# Recognition of a bacterial cupin by a minibinder

The target was a cupin from bacteria.

Target sequence: MGGSPRRADSEAVNTSRLLFPAGVRSNWHTHTWGQLLMVEEGEGRHQVRGGPVVAKGPGEPWFTAEGVEHWHGAAPDEDALQLTIYEGSVEWLEPVQDEEYLVTPQR

Starting binder sequence: QLRAQTQIFVDGDEVGIAELEASDDLEEARDEAEETARELLERFLRKTGQDAESADVNILIFDANGRKVETFEVEVERQ

This is the structural model for those sequences.
């Protein structure tokens, strides 16, 4: 069995590449397993509820634990192609407002 | 005004998310989100070199208070 992990055969682990255009971010959400993320190309940012907005460049992985509310997406002026790894279900919450998103990020 | 989010799936894998400020009319908001999803699909396929003719799209519509007021499931084709 060669190549990438088989996504279609298991709901236990999803591995996919997710493209966010500049200025675009997900809604706040949670994953039952959590979510492992890394920017593959471009510049991204993310925030856990109650925490700071953090900028991420290529090759800088991060993990958001199960049940933690967070969002992720692209920088305001650059696309982000993000590798995402998660398992289980996703609960989508409210949109991220511009005043939350457009702050000066840490890092 | 309404806010829409699109989630795009190719072969069951989520491959893109887009957001937009949309018209107050639900059908117009859906159409706007669908067009946005189609554009994002094209960008994704060109960037990654993946081979797909269409994608499944979930469209979530939110009001000004951030409450989800509607969802649509559609299929979009490459242009």

All structures and effects described here came from computational prediction and may differ from real binding.

## The binder's sheet

When F62W was introduced, the predicted complex became much tighter. In strand 3 of the binder, Phe62 had rested against target Asn27 and Pro95. Trp62 left Asn27 and lay along target Trp92, Leu93, Glu94 and Pro95, probably because the broader indole ring could cover more of this segment. Binder Ile17 also gained a backbone hydrogen bond with target Leu19. This variant became the working design.

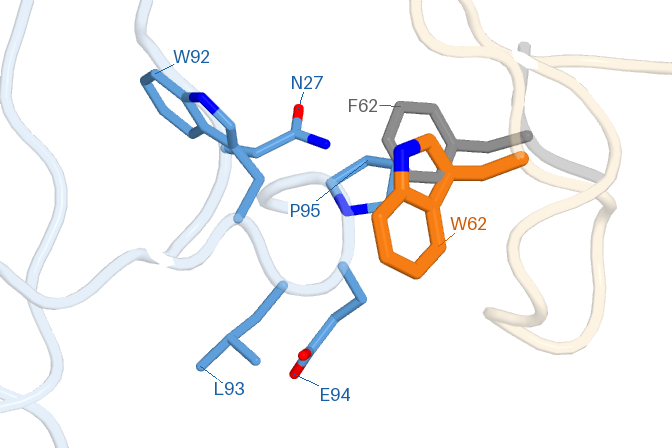
F62W beside target Asn27 and Trp92 to Pro95, with the old side chain in gray, the new one in orange and target residues in blue. Here and below, any dashes link polar atoms that lie close in one sampled model; the text goes by what most predictions agree on, which may be fewer bonds.

Variant E19D behaved in the model as a binder about equivalent to the working design. Glu19, in strand 2, had formed a salt bridge with target Arg25. The shorter Asp19 kept it, gave up contact with target Val24 and added a hydrogen bond to the Arg25 backbone. Either acid apparently suited the site, and Glu19 was retained.

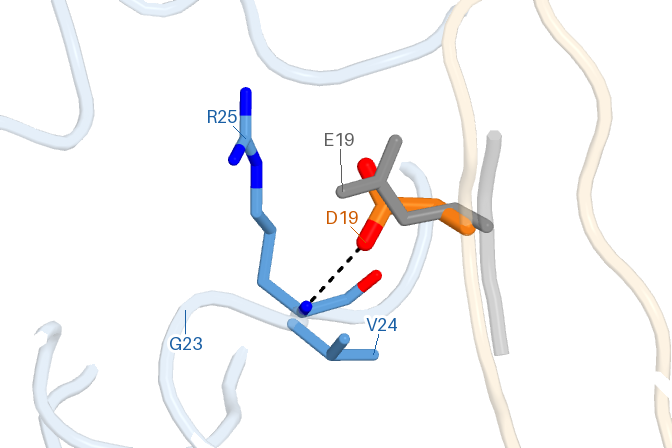
E19D with target Gly23, Val24 and Arg25.

Carrying W62E, the binder formed a predicted interaction far weaker than that of the working design. Glu62 made no lasting contact with the target, and binder Arg3 and Gln5 lost their respective links to target Pro95 and the Asn27 backbone. A small, charged side chain seemed unable to replace the ring surface, so Trp62 stayed.

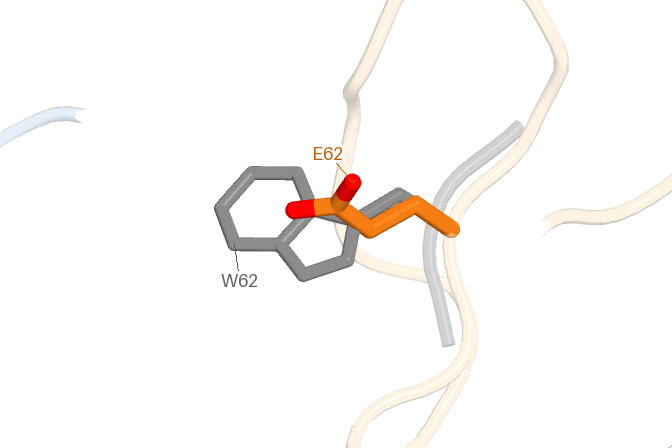
W62E, with the earlier binder overlaid on the new pose and no target residue near enough to show.

With L60A, the modelled complex was much weaker. Leu60, also in strand 3, had packed against target Trp92, which alanine was too short to reach consistently. No other contact changed, suggesting that this hydrophobic contact mattered greatly. The substitution was not kept.

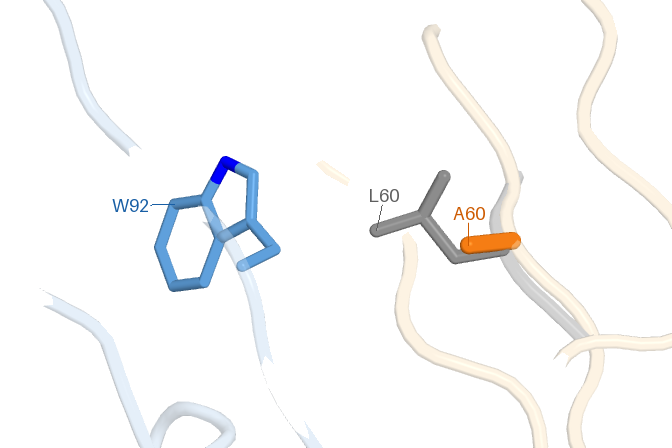
L60A beside target Trp92.

Variant Q5L behaved as a compromised binder in the prediction. Gln5, in strand 1, had packed against target Asn27 and Trp92 while hydrogen bonding to the Asn27 backbone. Leu5 preserved the packing and also touched target Ser26, but had no polar group to make the bond. The added nonpolar contact apparently did not compensate, and Gln5 remained.

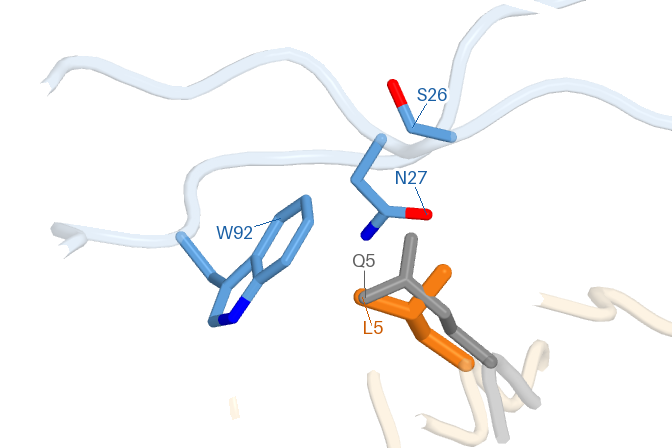
Q5L with target Ser26, Asn27 and Trp92.

Carrying W62R, the binder was predicted to engage the target far more weakly. Arg62 found no stable partner, the binder shifted on the target, and Arg3 and Gln5 lost the same links as with W62E. Since side chains of both charges had fared poorly, the likely cause was the missing aromatic surface. Trp62 was again retained.

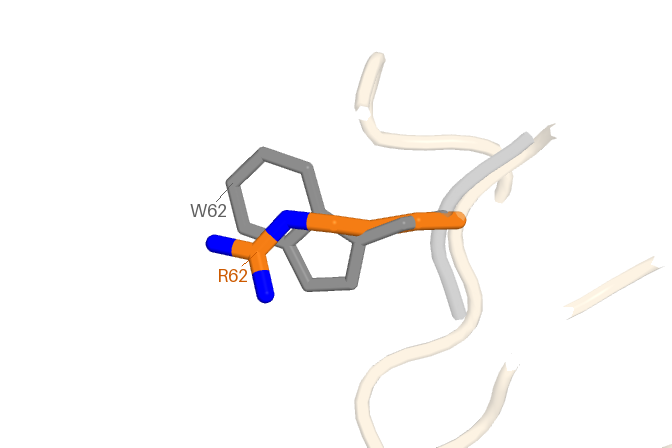
W62R, with the earlier binder overlaid on the new pose and no target residue near enough to show.

## Helix 1 and the neighboring strands

When R43Y was introduced, the computed complex was tighter. Arg43, in helix 1, had touched target Pro21 and formed a salt bridge with target Asp79. Tyr43 packed against both, reached target Leu19 and hydrogen bonded to Asp79. Meanwhile, binder Lys47 switched its salt bridge from target Glu41 to Asp79. Tyrosine plausibly suited this mixed patch by offering a ring to the nonpolar residues and a hydroxyl to the acid. The working design now carried F62W/R43Y.

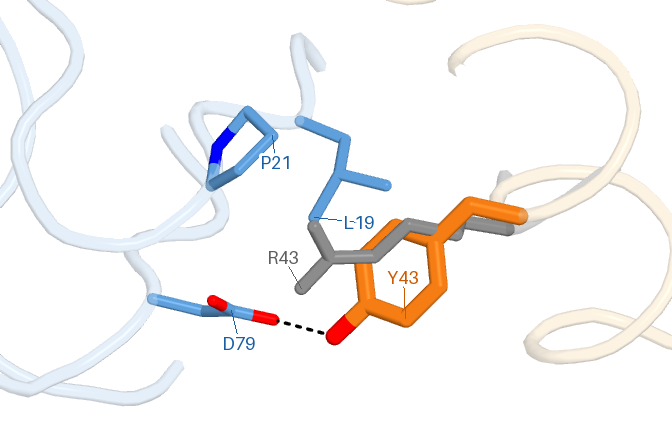
R43Y with target Leu19, Pro21 and Asp79.

Variant W62F behaved in the model as a severely compromised binder. The restored phenylalanine returned to target Asn27 and Pro95, giving up Trp92, Leu93 and Glu94. The advantage of tryptophan thus held with Tyr43 present, and a smaller aromatic ring appeared insufficient. The reversion was discarded.

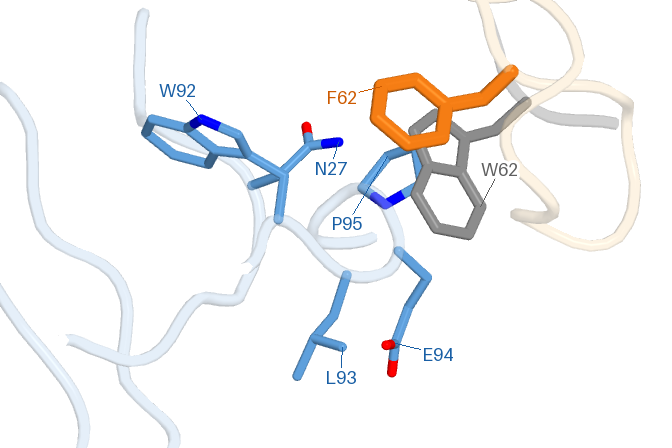
W62F with target Asn27 and Trp92 to Pro95.

Carrying G16L, the binder made a predicted interaction far weaker than that of the working design. Gly16, in strand 2, had only grazed target Leu18 and Leu19. Leu16 packed against Leu19, but binder Leu40 and Tyr43 lost contact with target Pro21, and Tyr43 no longer packed against Asp79. The bulky side chain may have crowded the helix out of its close fit. Gly16 was kept.

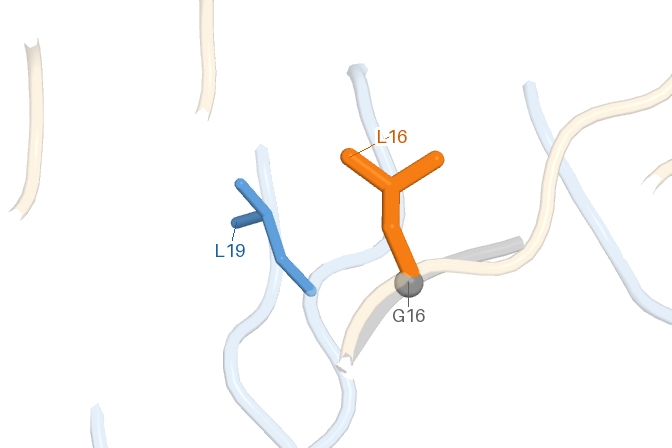
G16L beside target Leu19.

With E19H, the predicted complex was essentially no different in strength. His19 gave up the salt bridge to target Arg25, but packed against Val24 and Arg25 and hydrogen bonded to the backbone of Gly23 and Arg25. A negative charge therefore seemed dispensable when other polar contacts replaced it. The working design kept Glu19.

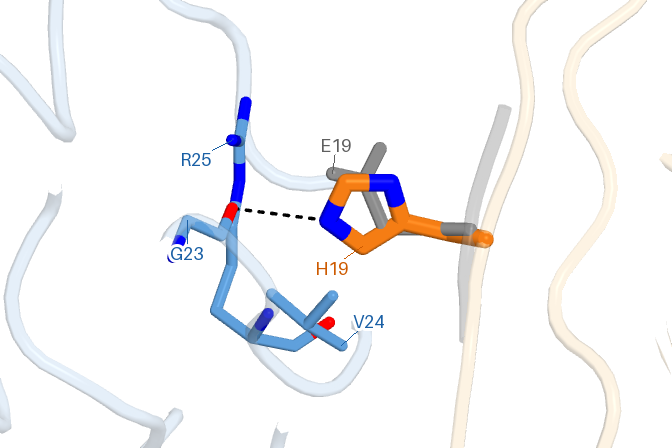
E19H with target Gly23, Val24 and Arg25.

Variant G16S was modelled as a binder on a par with the working design. Unlike glycine, Ser16 packed against target Leu19 and hydrogen bonded to its backbone, while binder Ile17 lost its own backbone bond to that residue. One bond had in effect replaced another, and the site appeared to have room for serine though not for leucine. The substitution was not adopted.

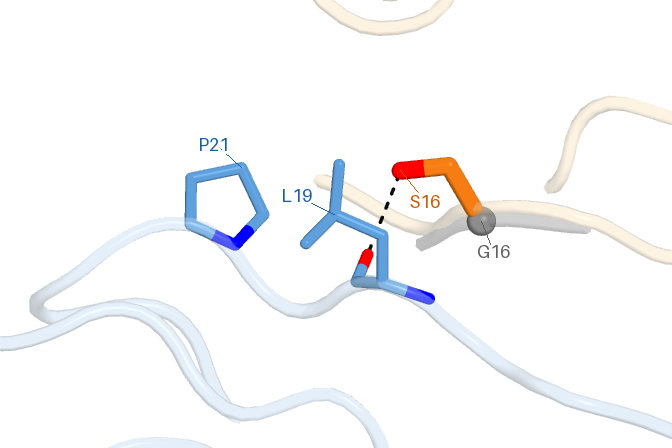
G16S with target Leu19 and Pro21.

Carrying K47R, the binder formed an interaction expected to match that of the working design. Like Lys47, Arg47 lay against target Leu19 and paired with Asp79, and its broader charged group also reached target Glu41. The extra salt bridge brought no clear benefit, perhaps because binder Tyr43 lost contact with target Pro21. Lys47 stayed.

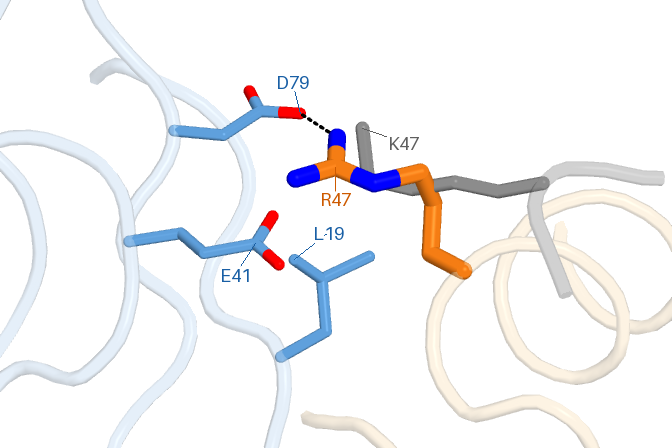
K47R with target Leu19, Glu41 and Asp79.

## Around target Trp92, Leu19 and Pro95

When L60I was introduced, the modelled complex was much weaker. Ile60 still touched target Trp92, and binder Trp62 even gained contact with target Asn27 and a hydrogen bond to the Leu93 backbone, so the contacts did not explain the decline. Together with L60A, the result suggested a need for the particular shape of leucine, which was retained.

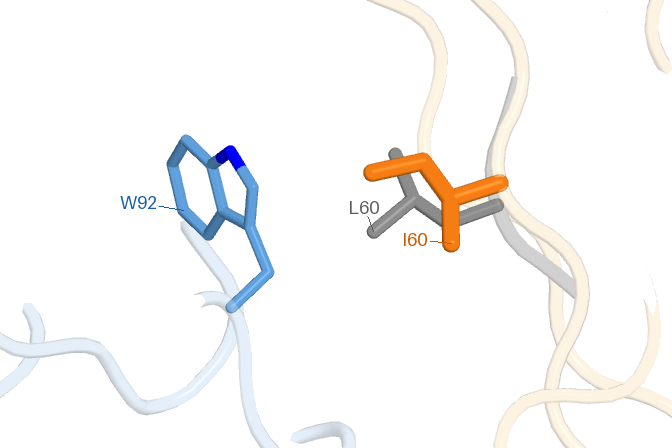
L60I beside target Trp92.

Variant V15G was predicted to be a poorer binder. Gly15 preserved the backbone hydrogen bond that Val15, in strand 2, had made with target Leu19. Elsewhere, binder Gln7 lost contact with target Trp92, and Lys47 returned from target Asp79 to Glu41. Valine favors a strand conformation whereas glycine is flexible, so the substitution may have loosened the sheet. It was not carried forward.

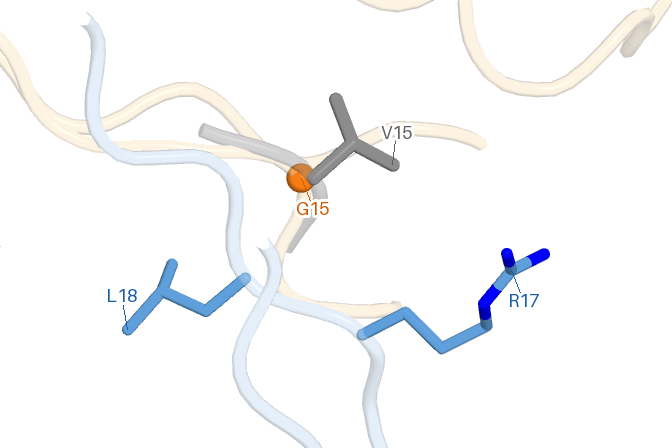
V15G with target Arg17 and Leu18.

Carrying R3Y, the binder formed a weaker predicted interaction than the working design did. Arg3, in strand 1, had packed against target Pro95 while lying near the like-charged Arg25. Tyr3 removed that apparent repulsion, kept Pro95 and added target Gln97. These contacts offered no clear reason for the loss, and Arg3 remained.

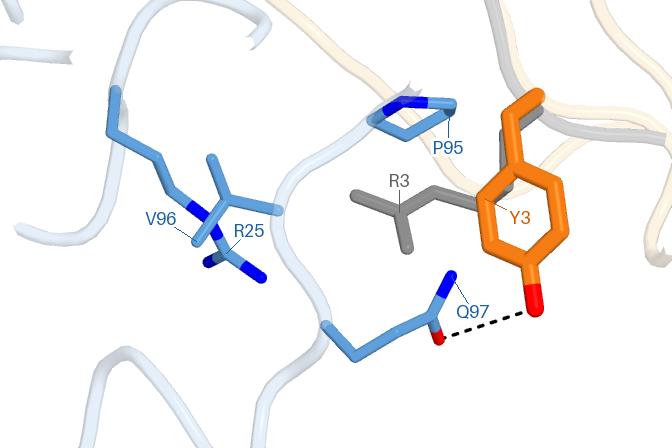
R3Y with target Arg25, Pro95, Val96 and Gln97.

With L41F, the computed complex was about as tight as before. Neither leucine nor phenylalanine at this position in helix 1 made sustained contact with the target, which probably explained the tolerance, although neighboring helix residues lost some of their contacts. Leu41 was left in place.

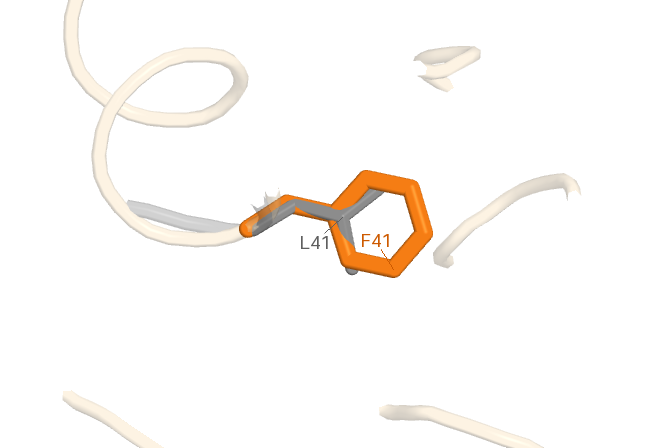
L41F, with no target residue near enough to show.

Variant R3V behaved as a much poorer binder in the prediction. Val3 still touched target Pro95, but the binder changed its placement, with Leu40 and Tyr43 losing contact with target Pro21 and Tyr43 no longer packing against Asp79. Both uncharged replacements had fared worse than arginine, hinting that its length or charge mattered in a way the contacts did not reveal. Arg3 was kept.

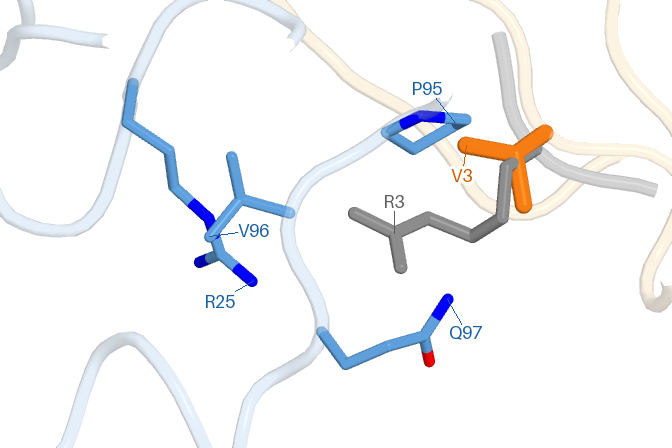
R3V with target Arg25, Pro95, Val96 and Gln97.

## The interface as a whole

The best design was F62W/R43Y. It was predicted to bind far better than the starting design, and its interface was modelled with confidence.

Final binder sequence: QLRAQTQIFVDGDEVGIAELEASDDLEEARDEAEETARELLEYFLRKTGQDAESADVNILIWDANGRKVETFEVEVERQ

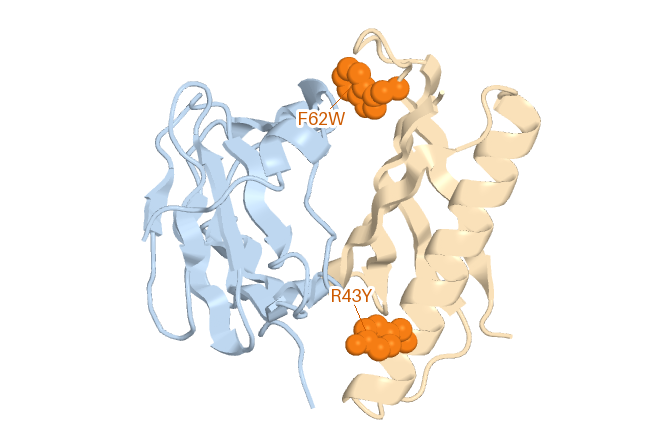
The whole final complex, with the target in pale blue, the binder in pale orange and the side chains changed from the start as orange spheres.

At the target segment from Trp92 to Pro95, the predictions favored tryptophan at binder position 62 and leucine at 60. Phenylalanine and charged residues were poor substitutes at 62, as were alanine and isoleucine at 60. Nearby, they favored glutamine at 5, able to hydrogen bond to the target Asn27 backbone, over leucine. Arginine at 3 was preferred to tyrosine or valine despite its proximity to target Arg25.

At target Leu19, Pro21 and Asp79, the predictions favored tyrosine at binder position 43, combining ring packing with a hydrogen bond, while lysine and arginine served equally at 47. Along strand 2, where binder residues 15 and 17 bonded to the Leu19 backbone, they favored valine over glycine at 15 and a small residue, glycine or serine, at 16. Position 19 accepted glutamate, aspartate or histidine facing target Arg25, and position 41 tolerated either hydrophobic residue tested. Overall, the predictions favored close-fitting aromatic side chains at 43 and 62, and argued against bulk at 16, flexibility at 15 and loss of the polar group at 5.